The target is the anti-sigma factor antagonist from Deinococcus.

Target sequence: MNRPPVDLNIEQRGTDAARSIHLSGRLDAHQVPAFLGAAQPLAPHTTLDLAGVTFMDSSGLAALVKLVRSAREQAASVEIVNVQDAVRLAMEITGLYAVLPIRTA

Starting minibinder: SEEEEALFDFLDDEGLILFLAERIYNKTYNYLIENGNYEKADKIAKKYNEKKSKVKDEIDFEIVQSDMAEYIEELLKQ

Predicted starting complex, target first:
Amino acid sequence: MNRPPVDLNIEQRGTDAARSIHLSGRLDAHQVPAFLGAAQPLAPHTTLDLAGVTFMDSSGLAALVKLVRSAREQAASVEIVNVQDAVRLAMEITGLYAVLPIRTA
Amino acid sequence: SEEEEALFDFLDDEGLILFLAERIYNKTYNYLIENGNYEKADKIAKKYNEKKSKVKDEIDFEIVQSDMAEYIEELLKQ
Repeated sequence: MNRPPVDLNIEQRGTDAARSIHLSGRLDAHQVPAFLGAAQPLAPHTTLDLAGVTFMDSSGLAALVKLVRSAREQAASVEIVNVQDAVRLAMEITGLYAVLPIRTA
Repeated sequence: SEEEEALFDFLDDEGLILFLAERIYNKTYNYLIENGNYEKADKIAKKYNEKKSKVKDEIDFEIVQSDMAEYIEELLKQ
């Protein structure tokens, strides 16, 4: 076994044109490859639902930036929803909350 | 802001990871100082600076990441 047990769960819903990706657990340096492998290639409209995400480190945050950059390059859209307190704090103190496409509704 | 977007666009993946980690670390250190937790602030500063110097010599960002959960948990206490 080359890795510790996975503590990120990834569920995909929707269509090839409008996909939602539901995450739960931790999005850290160990989990980023699985996350990017599931999220890429991006659908034209992708929603990242973080309702179950309890933690991100700077690798997880950087992965979100990478997806947003990719969406801009492809004229695709990414929205981030249901950001919880610990992740919101990390986004706020890093300056990312103001620049990531977070929908608060 | 335009300045933050430009910075995030200029940094490669390695630079971005380190930049974000340093912001989280700095906030945690300042929080500990503001609350009088000087011994813990000193401990995390020594540990962070030691780990950061190893990243410059070895490209292994997990070394810097290992304490991020502790930093975030500390900040959430308020």

All structures and binding effects here are model predictions, not experimental measurements.

The first mutant is I24A, in helix 2 of the binder, where Ile24 rests against the target's Ile93 and Thr94. Its predicted association with the target is disfavored relative to the parent, meaning the best design so far. The model cannot place it reliably, but cutting isoleucine back to a methyl group probably leaves a gap at the interface.

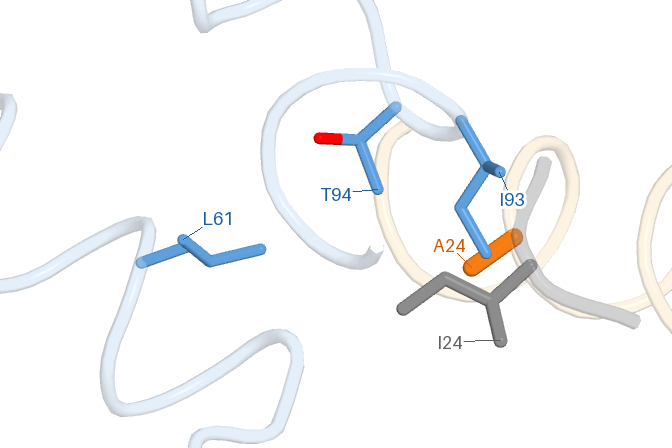
I24A beside target Leu61, Ile93 and Thr94, with the old side chain in gray, the new one in orange and target residues in blue. Throughout, dashed lines are the polar contacts of just the one model drawn; some don't hold up in repeat predictions, and the text doesn't count them.

I24A+S66N adds an edit at binder Ser66, a helix 4 residue with no consistent target contact. This mutant's computed affinity probably sinks below the parent's. Its placement is also uncertain, and Asn66 evidently does not make up for the shortened side chain at 24.

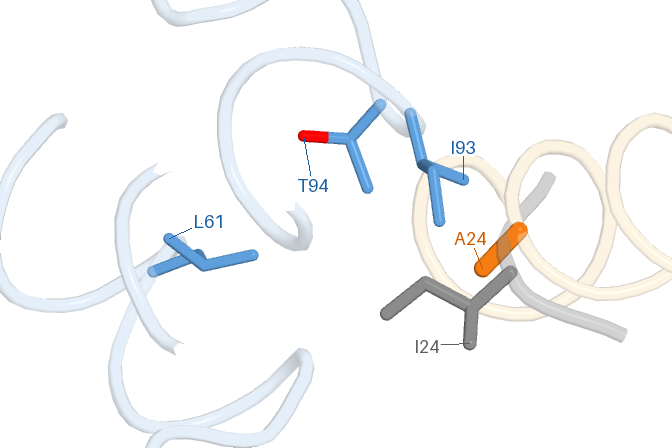
The I24A edit with target Leu61, Ile93 and Thr94.

S1A+D13L+L16Y+A21M replaces binder Leu16, which lies against target Ala62 and Val65, and three residues that only graze the target: Ser1 near its Val99, Asp13 near its Lys66 and Arg69, and Ala21 near its Ser58. The binder ends up binding far worse in the prediction, with no dependable pose. Tyrosine may be too bulky at 16, and D13L removes an acid beside two basic residues, but the effects cannot be separated.

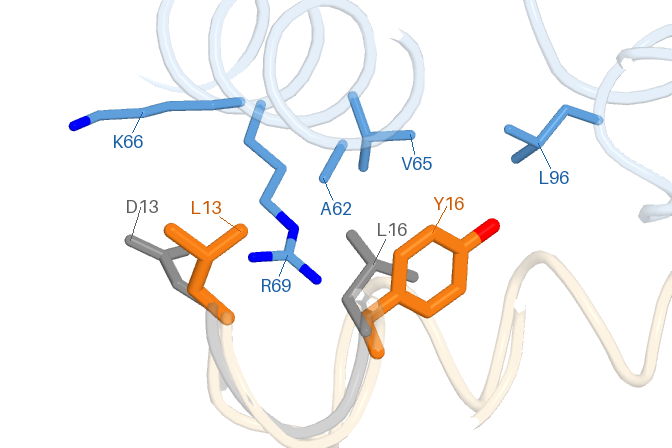
L16Y and D13L overlaid on the parent's pose, near target Ala62, Val65, Lys66 and Arg69.

Next comes L11E, in a binder loop where the backbone of Leu11 hydrogen-bonds to target Arg69. As modeled, it appears to enhance binding. Glu11 only brushes that arginine, so a salt bridge is not the obvious explanation. The gain may come from helix 1 settling differently: binder Glu4 now meets target Gly95 and Val99, and binder Leu7 reaches target Leu96, while binder Phe8 leaves Gly95 and Leu96. L11E is carried forward.

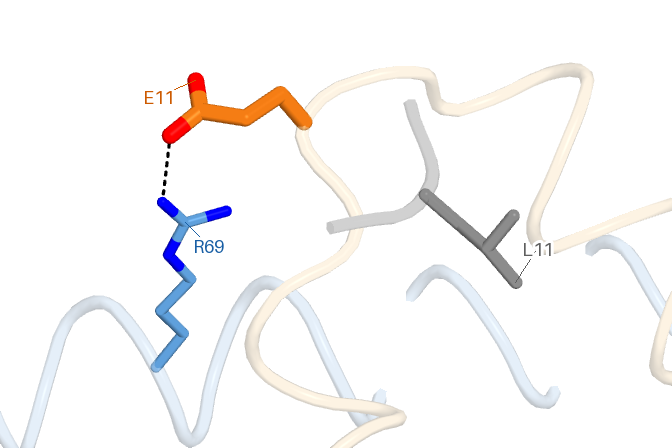
L11E near target Arg69, with the old binder overlaid on the new pose.

A69Y enlarges a helix 4 alanine that touches target Phe55. For this binder, predicted association is on par with the parent. Tyr69 still contacts just Phe55, so the ring seems to find no additional surface, and the edit is not kept.

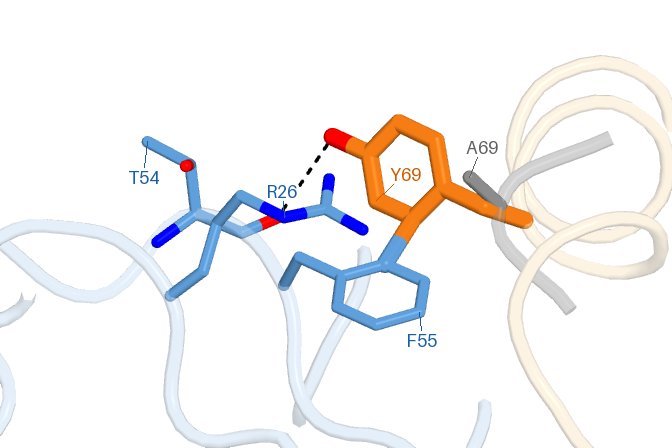
A69Y with target Arg26, Thr54 and Phe55.

E4N+K27N changes binder Glu4, which sits on target Gly95 and Val99, and binder Lys27, which leans on target Ile93. The mutant's modeled affinity probably rises above the parent's. Asn4 keeps the old contacts and adds a hydrogen bond to the Gly95 backbone, while Asn27 bonds to the backbone of Ile93, against which binder Ile24 also settles. Short, neutral amides plausibly suit this exposed main chain better than long charged groups do, though either edit could be responsible. Both join the parent.

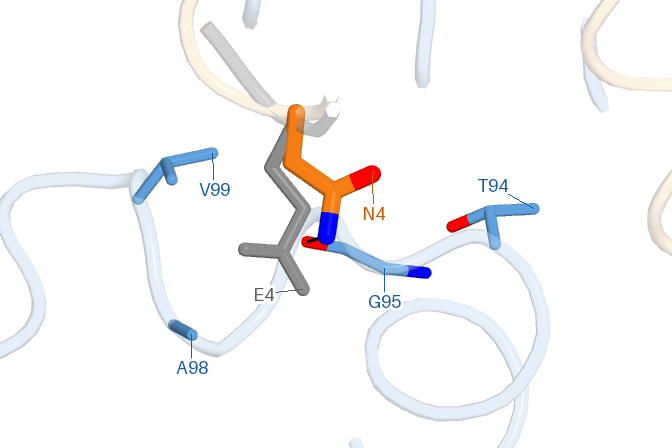
E4N with target Thr94, Gly95, Ala98 and Val99.

In L20H+S66D, binder Leu20 starts out nestled among target Ser58, Leu61, Ala62, Thr94 and Leu96, and binder Ser66 by now hydrogen-bonds to target Asp57. The binder is predicted to end up binding far worse. No trustworthy pose emerges, but both edits are chemically suspect: one puts a polar ring in a largely nonpolar pocket, and the other sets an acid beside an acid.

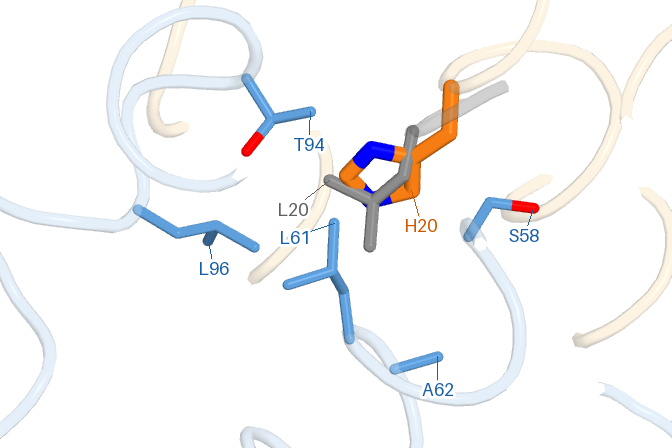
L20H among target Ser58, Leu61, Ala62, Thr94 and Leu96.

S66N alone replaces the serine that bonds to target Asp57. In the model it appears to impair binding. Asn66 only skims target Arg26, Asp28 and Asp57, suggesting that the small hydroxyl has the better geometry for that bond. New contacts from binder Glu62 to target His30 and from binder Leu75 to target Ile93 do not compensate.

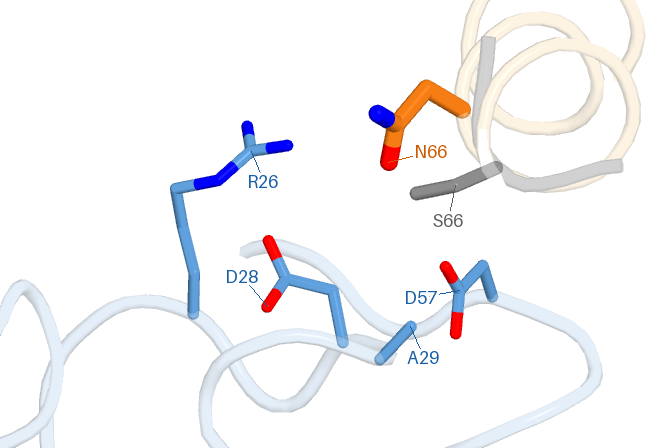
S66N with target Arg26, Asp28, Ala29 and Asp57.

N4S+L7K+A69V+L76Y edits both ends of the binder. Asn4 contacts target Gly95 and Val99, Leu7 touches target Leu96, Ala69 meets target Phe55 and Asp57, and Leu76 grazes target Leu89. Computed affinity probably sinks far below the parent's. Ser4 loses the hydrogen bond to Gly95, Lys7 disengages and Val69 keeps only Asp57. Binder Phe8 also slips from target Val65, Val68 and Arg72 toward Gly95 and Leu96. These disruptions likely outweigh the closer contact of Tyr76 with Leu89 and a new salt bridge from binder Asp9 to target Arg69.

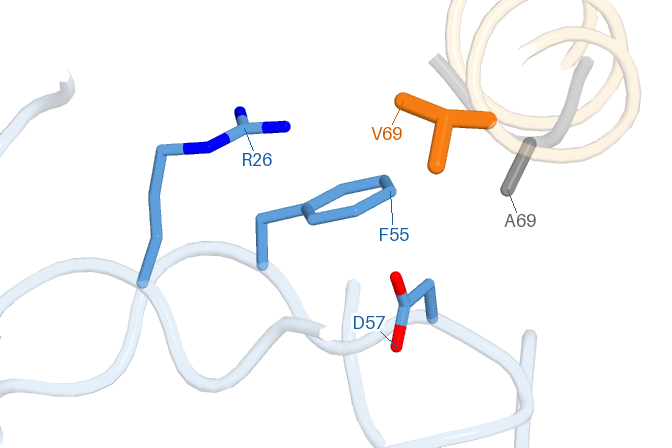
A69V with target Arg26, Phe55 and Asp57.

L16V shortens the helix 2 leucine that spans target Ala62 and Val65. The binder ends up with worse predicted binding. Val16 reaches only Ala62, binder Leu7 loses target Leu96, and binder Glu11 comes close to the like-charged target Glu73. Valine seems too short to cover this patch.

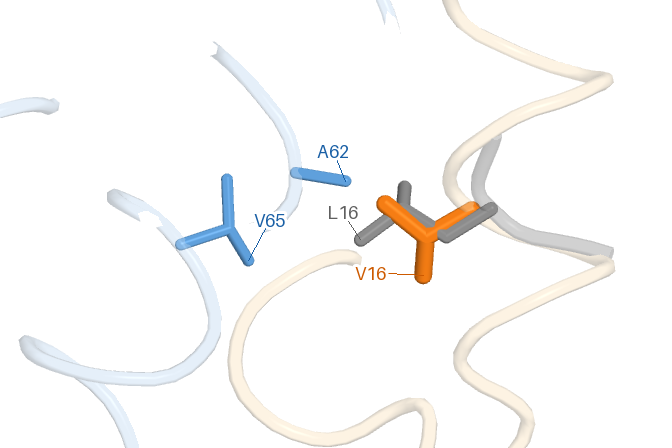
L16V with target Ala62 and Val65.

F8Y+L20Y+R23E+E70D involves all three contacting helices. Binder Phe8 lies against target Val65, Val68, Arg72, Val99 and Leu100, and Leu20 fills its pocket. Binder Arg23 bonds to the backbone of target Thr94, while binder Glu70 pairs with target Arg26 and touches Phe55. The modeled combination appears to impair binding severely. Without a reliable pose the cause is open, though crowding a tyrosine into the leucine's pocket is one candidate.

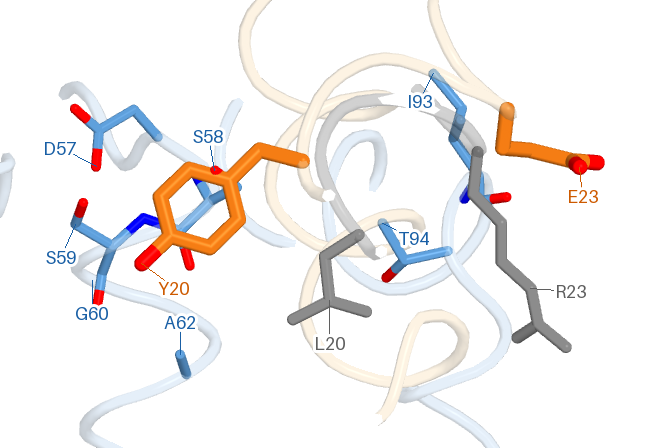
L20Y and R23E overlaid on the parent's pose, near target Asp57, Ser58, Ala62, Ile93 and Thr94.

E11M returns to the binder loop, where Glu11 has only a glancing contact with target Arg69. Predicted association is disfavored relative to the parent. Met11 regains the backbone bond to Arg69, and binder Asp9 pairs with target Arg72. However, binder Phe8 moves back onto target Gly95 and Leu96, and binder Asn4 loses its contacts. Leucine at 11 gave a similar Phe8 arrangement, so a nonpolar residue here may encourage a poorer seating of helix 1.

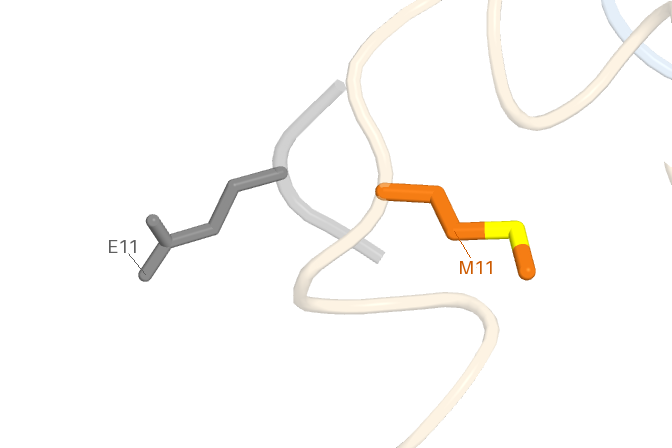
E11M with the old binder overlaid on the new pose and no target residue near enough to draw.

L7E+I24V+E70Q+E74F alters binder Leu7 (on target Leu96), Ile24 (on target Ile93 and Thr94), Glu70 (on target Arg26 and Phe55) and Glu74, which has no regular partner. Expected affinity probably falls far below the parent's. Val24 retains only Ile93, and the other new residues make no lasting contact. Binder Phe8 shifts again, and binder Asn4 loses target Gly95. Giving up nonpolar contacts and a salt bridge together is the likely cost.

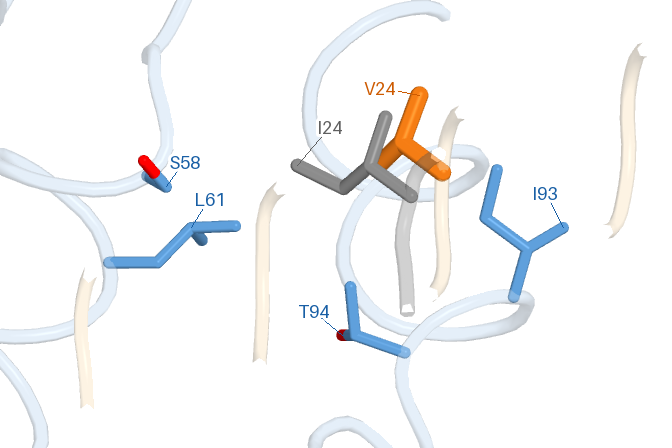
I24V with target Ser58, Leu61, Ile93 and Thr94.

As for L7I+F10Y, binder Leu7 touches target Leu96, and the backbone of binder Phe10 bonds to target Arg69. The mutant is computed to bind worse. Both contacts survive and Ile7 even adds target Val65, so the local picture does not explain the result. Farther off, binder Gln65 loses its hydrogen bonds to target Ser58, which may matter more.

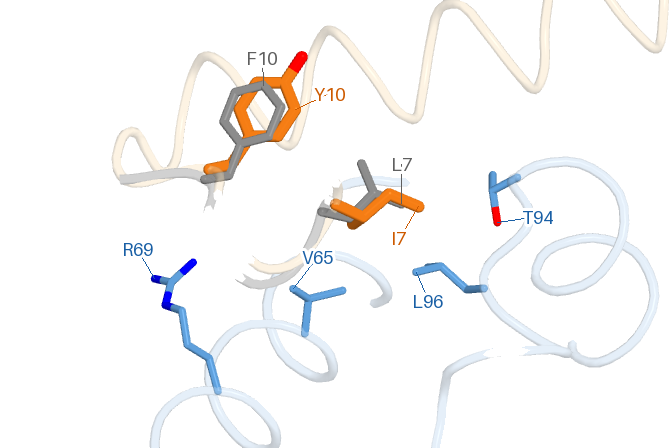
L7I and F10Y with target Val65, Arg69, Thr94 and Leu96.

E5D shortens a helix 1 glutamate that forms a salt bridge with target Arg72 and rests on target Val99. The modeled edit appears to impair binding. Asp5 keeps the salt bridge but loses Val99, which suggests that glutamate's extra methylene provides useful packing.

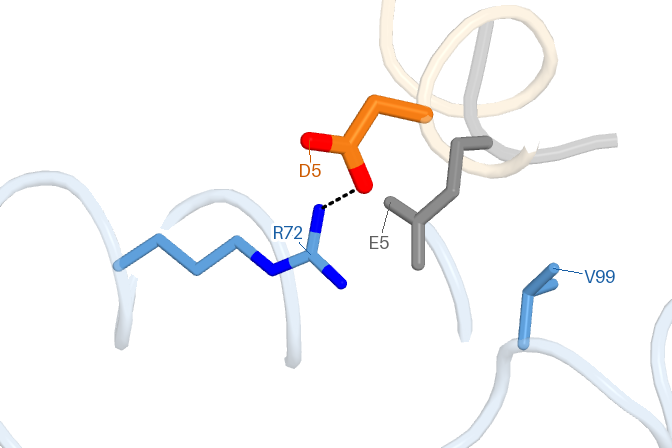
E5D with target Arg72 and Val99.

E73Q neutralizes a helix 4 glutamate lying loosely beside target Thr54, Phe55 and Ala86. For the binder carrying it, predicted association is favored over the parent. Gln73 hydrogen-bonds to the Thr54 backbone and fits against Ala86. An amide can donate a hydrogen bond where a carboxylate cannot, and is cheaper to shield from water, which may explain the gain. E73Q is kept.

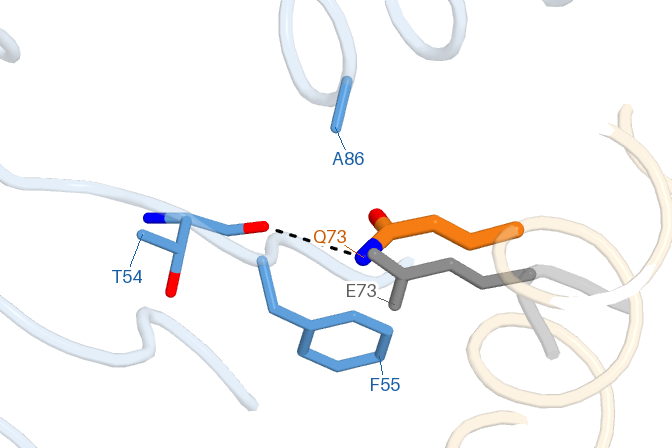
E73Q with target Thr54, Phe55 and Ala86.

L20V+R23Y+E62P+E70Y replaces the binder's pocket-filling Leu20, along with Arg23 (bonded to target Thr94), Glu62 (just reaching target Ala29) and Glu70 (paired with target Arg26). Modeled affinity probably drops far below the parent's, and the pose is unresolved. An underfilled pocket, lost polar bonds and a proline in helix 4 could all contribute.

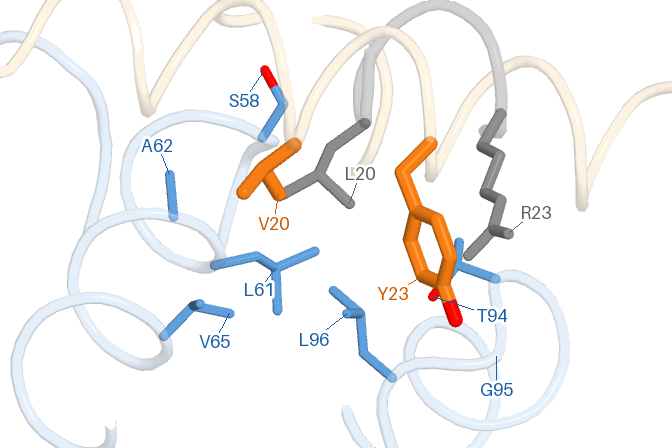
L20V and R23Y near target Ser58, Leu61, Ala62, Thr94 and Leu96.

In I24A+Y31R+F61K+A69F, binder Ile24 starts against target Ser58, Ile93 and Thr94, and binder Ala69 against target Phe55 and Asp57. Binder Tyr31 and Phe61 have no persistent target contact. The binder ends up binding better in the prediction. Phe69 spreads across target Phe55, Asp57, Ser58, Leu61, Ala90 and Thr94, Ala24 keeps Ile93, Arg31 bonds to the backbone of target Glu92, and Lys61 stays uninvolved. Binder Asn27 and Ile72 also close onto Ile93, and binder Glu62 bonds to target Ser59, while binder Leu20 loses Ser58.

I24A alone was unfavorable, and a tyrosine at 69 gained nothing while Ile24 was present. A plausible reading is that Ala24 vacates space that the Phe69 ring then fills, although no mutant isolates that pair. All four edits are carried forward.

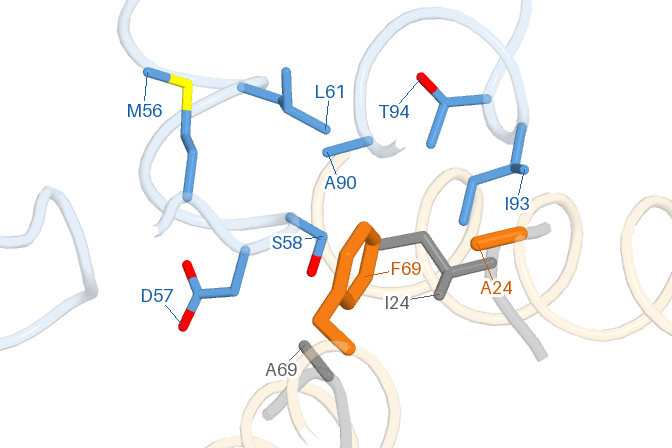
A69F and I24A near target Asp57, Ser58, Leu61, Ala90, Ile93 and Thr94.

R23L swaps out the helix 2 arginine that lies along target Thr94 and bonds to its backbone. As modeled, it appears to impair binding. Leu23 keeps the packing but cannot supply the side-chain hydrogen bond, and binder Glu62 loses its bond to target Ser59. Nonpolar contact alone seems insufficient here, so Arg23 stays.

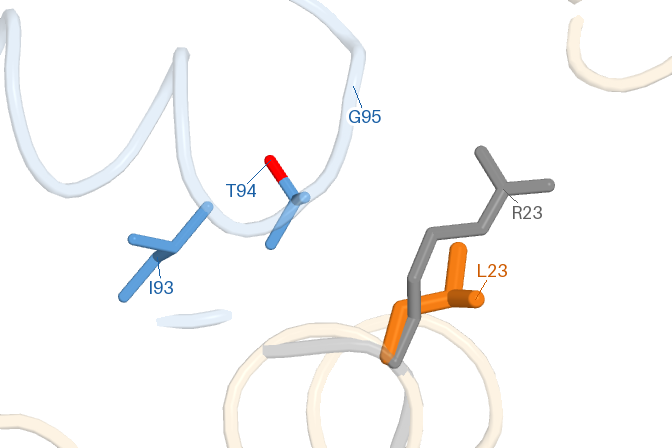
R23L with target Ile93, Thr94 and Gly95.

The best design overall is E4N+L11E+I24A+K27N+Y31R+F61K+A69F+E73Q. It is predicted to bind far better than the starting design, with a confidently modeled interface.

Final sequence: SEENEALFDFEDDEGLILFLAERAYNNTYNRLIENGNYEKADKIAKKYNEKKSKVKDEIDKEIVQSDMFEYIQELLKQ

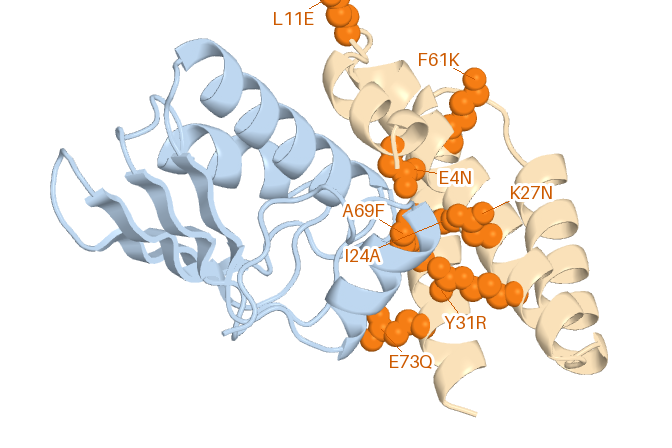
The final complex, with the target in pale blue, the binder in pale orange and side chains that differ from the start as orange spheres.

Against this target, the predictions favor a closely fitted nonpolar core. Binder Leu20 sits among target Leu61, Ala62, Thr94 and Leu96, and binder Leu16 covers target Ala62 and Val65. Binder Phe69, accompanied by a small residue at 24, stretches from target Phe55 to Thr94. On helix 1, Leu7 and Phe8 cover the target's patch around Val65, Val68, Leu96 and Val99.

Around that core, they favor hydrogen-bonding side chains at binder positions 4, 23, 27 and 31, facing the target backbone from Glu92 to Gly95. Binder Gln65 and Ser66 serve the target's stretch from Asp57 to Ser59, and binder Glu5, Asp13 and Glu70 pair with target Arg72, Lys66/Arg69 and Arg26, respectively. Glutamate is preferred at binder position 11 and glutamine at 73.

The models disfavor shortening binder Leu16 or Glu5, putting a nonpolar residue at 11 or 23, enlarging Ser66, and trimming Ile24 with nothing to fill the space. Every mutant that replaces Leu20 or puts a charge at 7 is predicted to fare far worse, though always in company with other edits.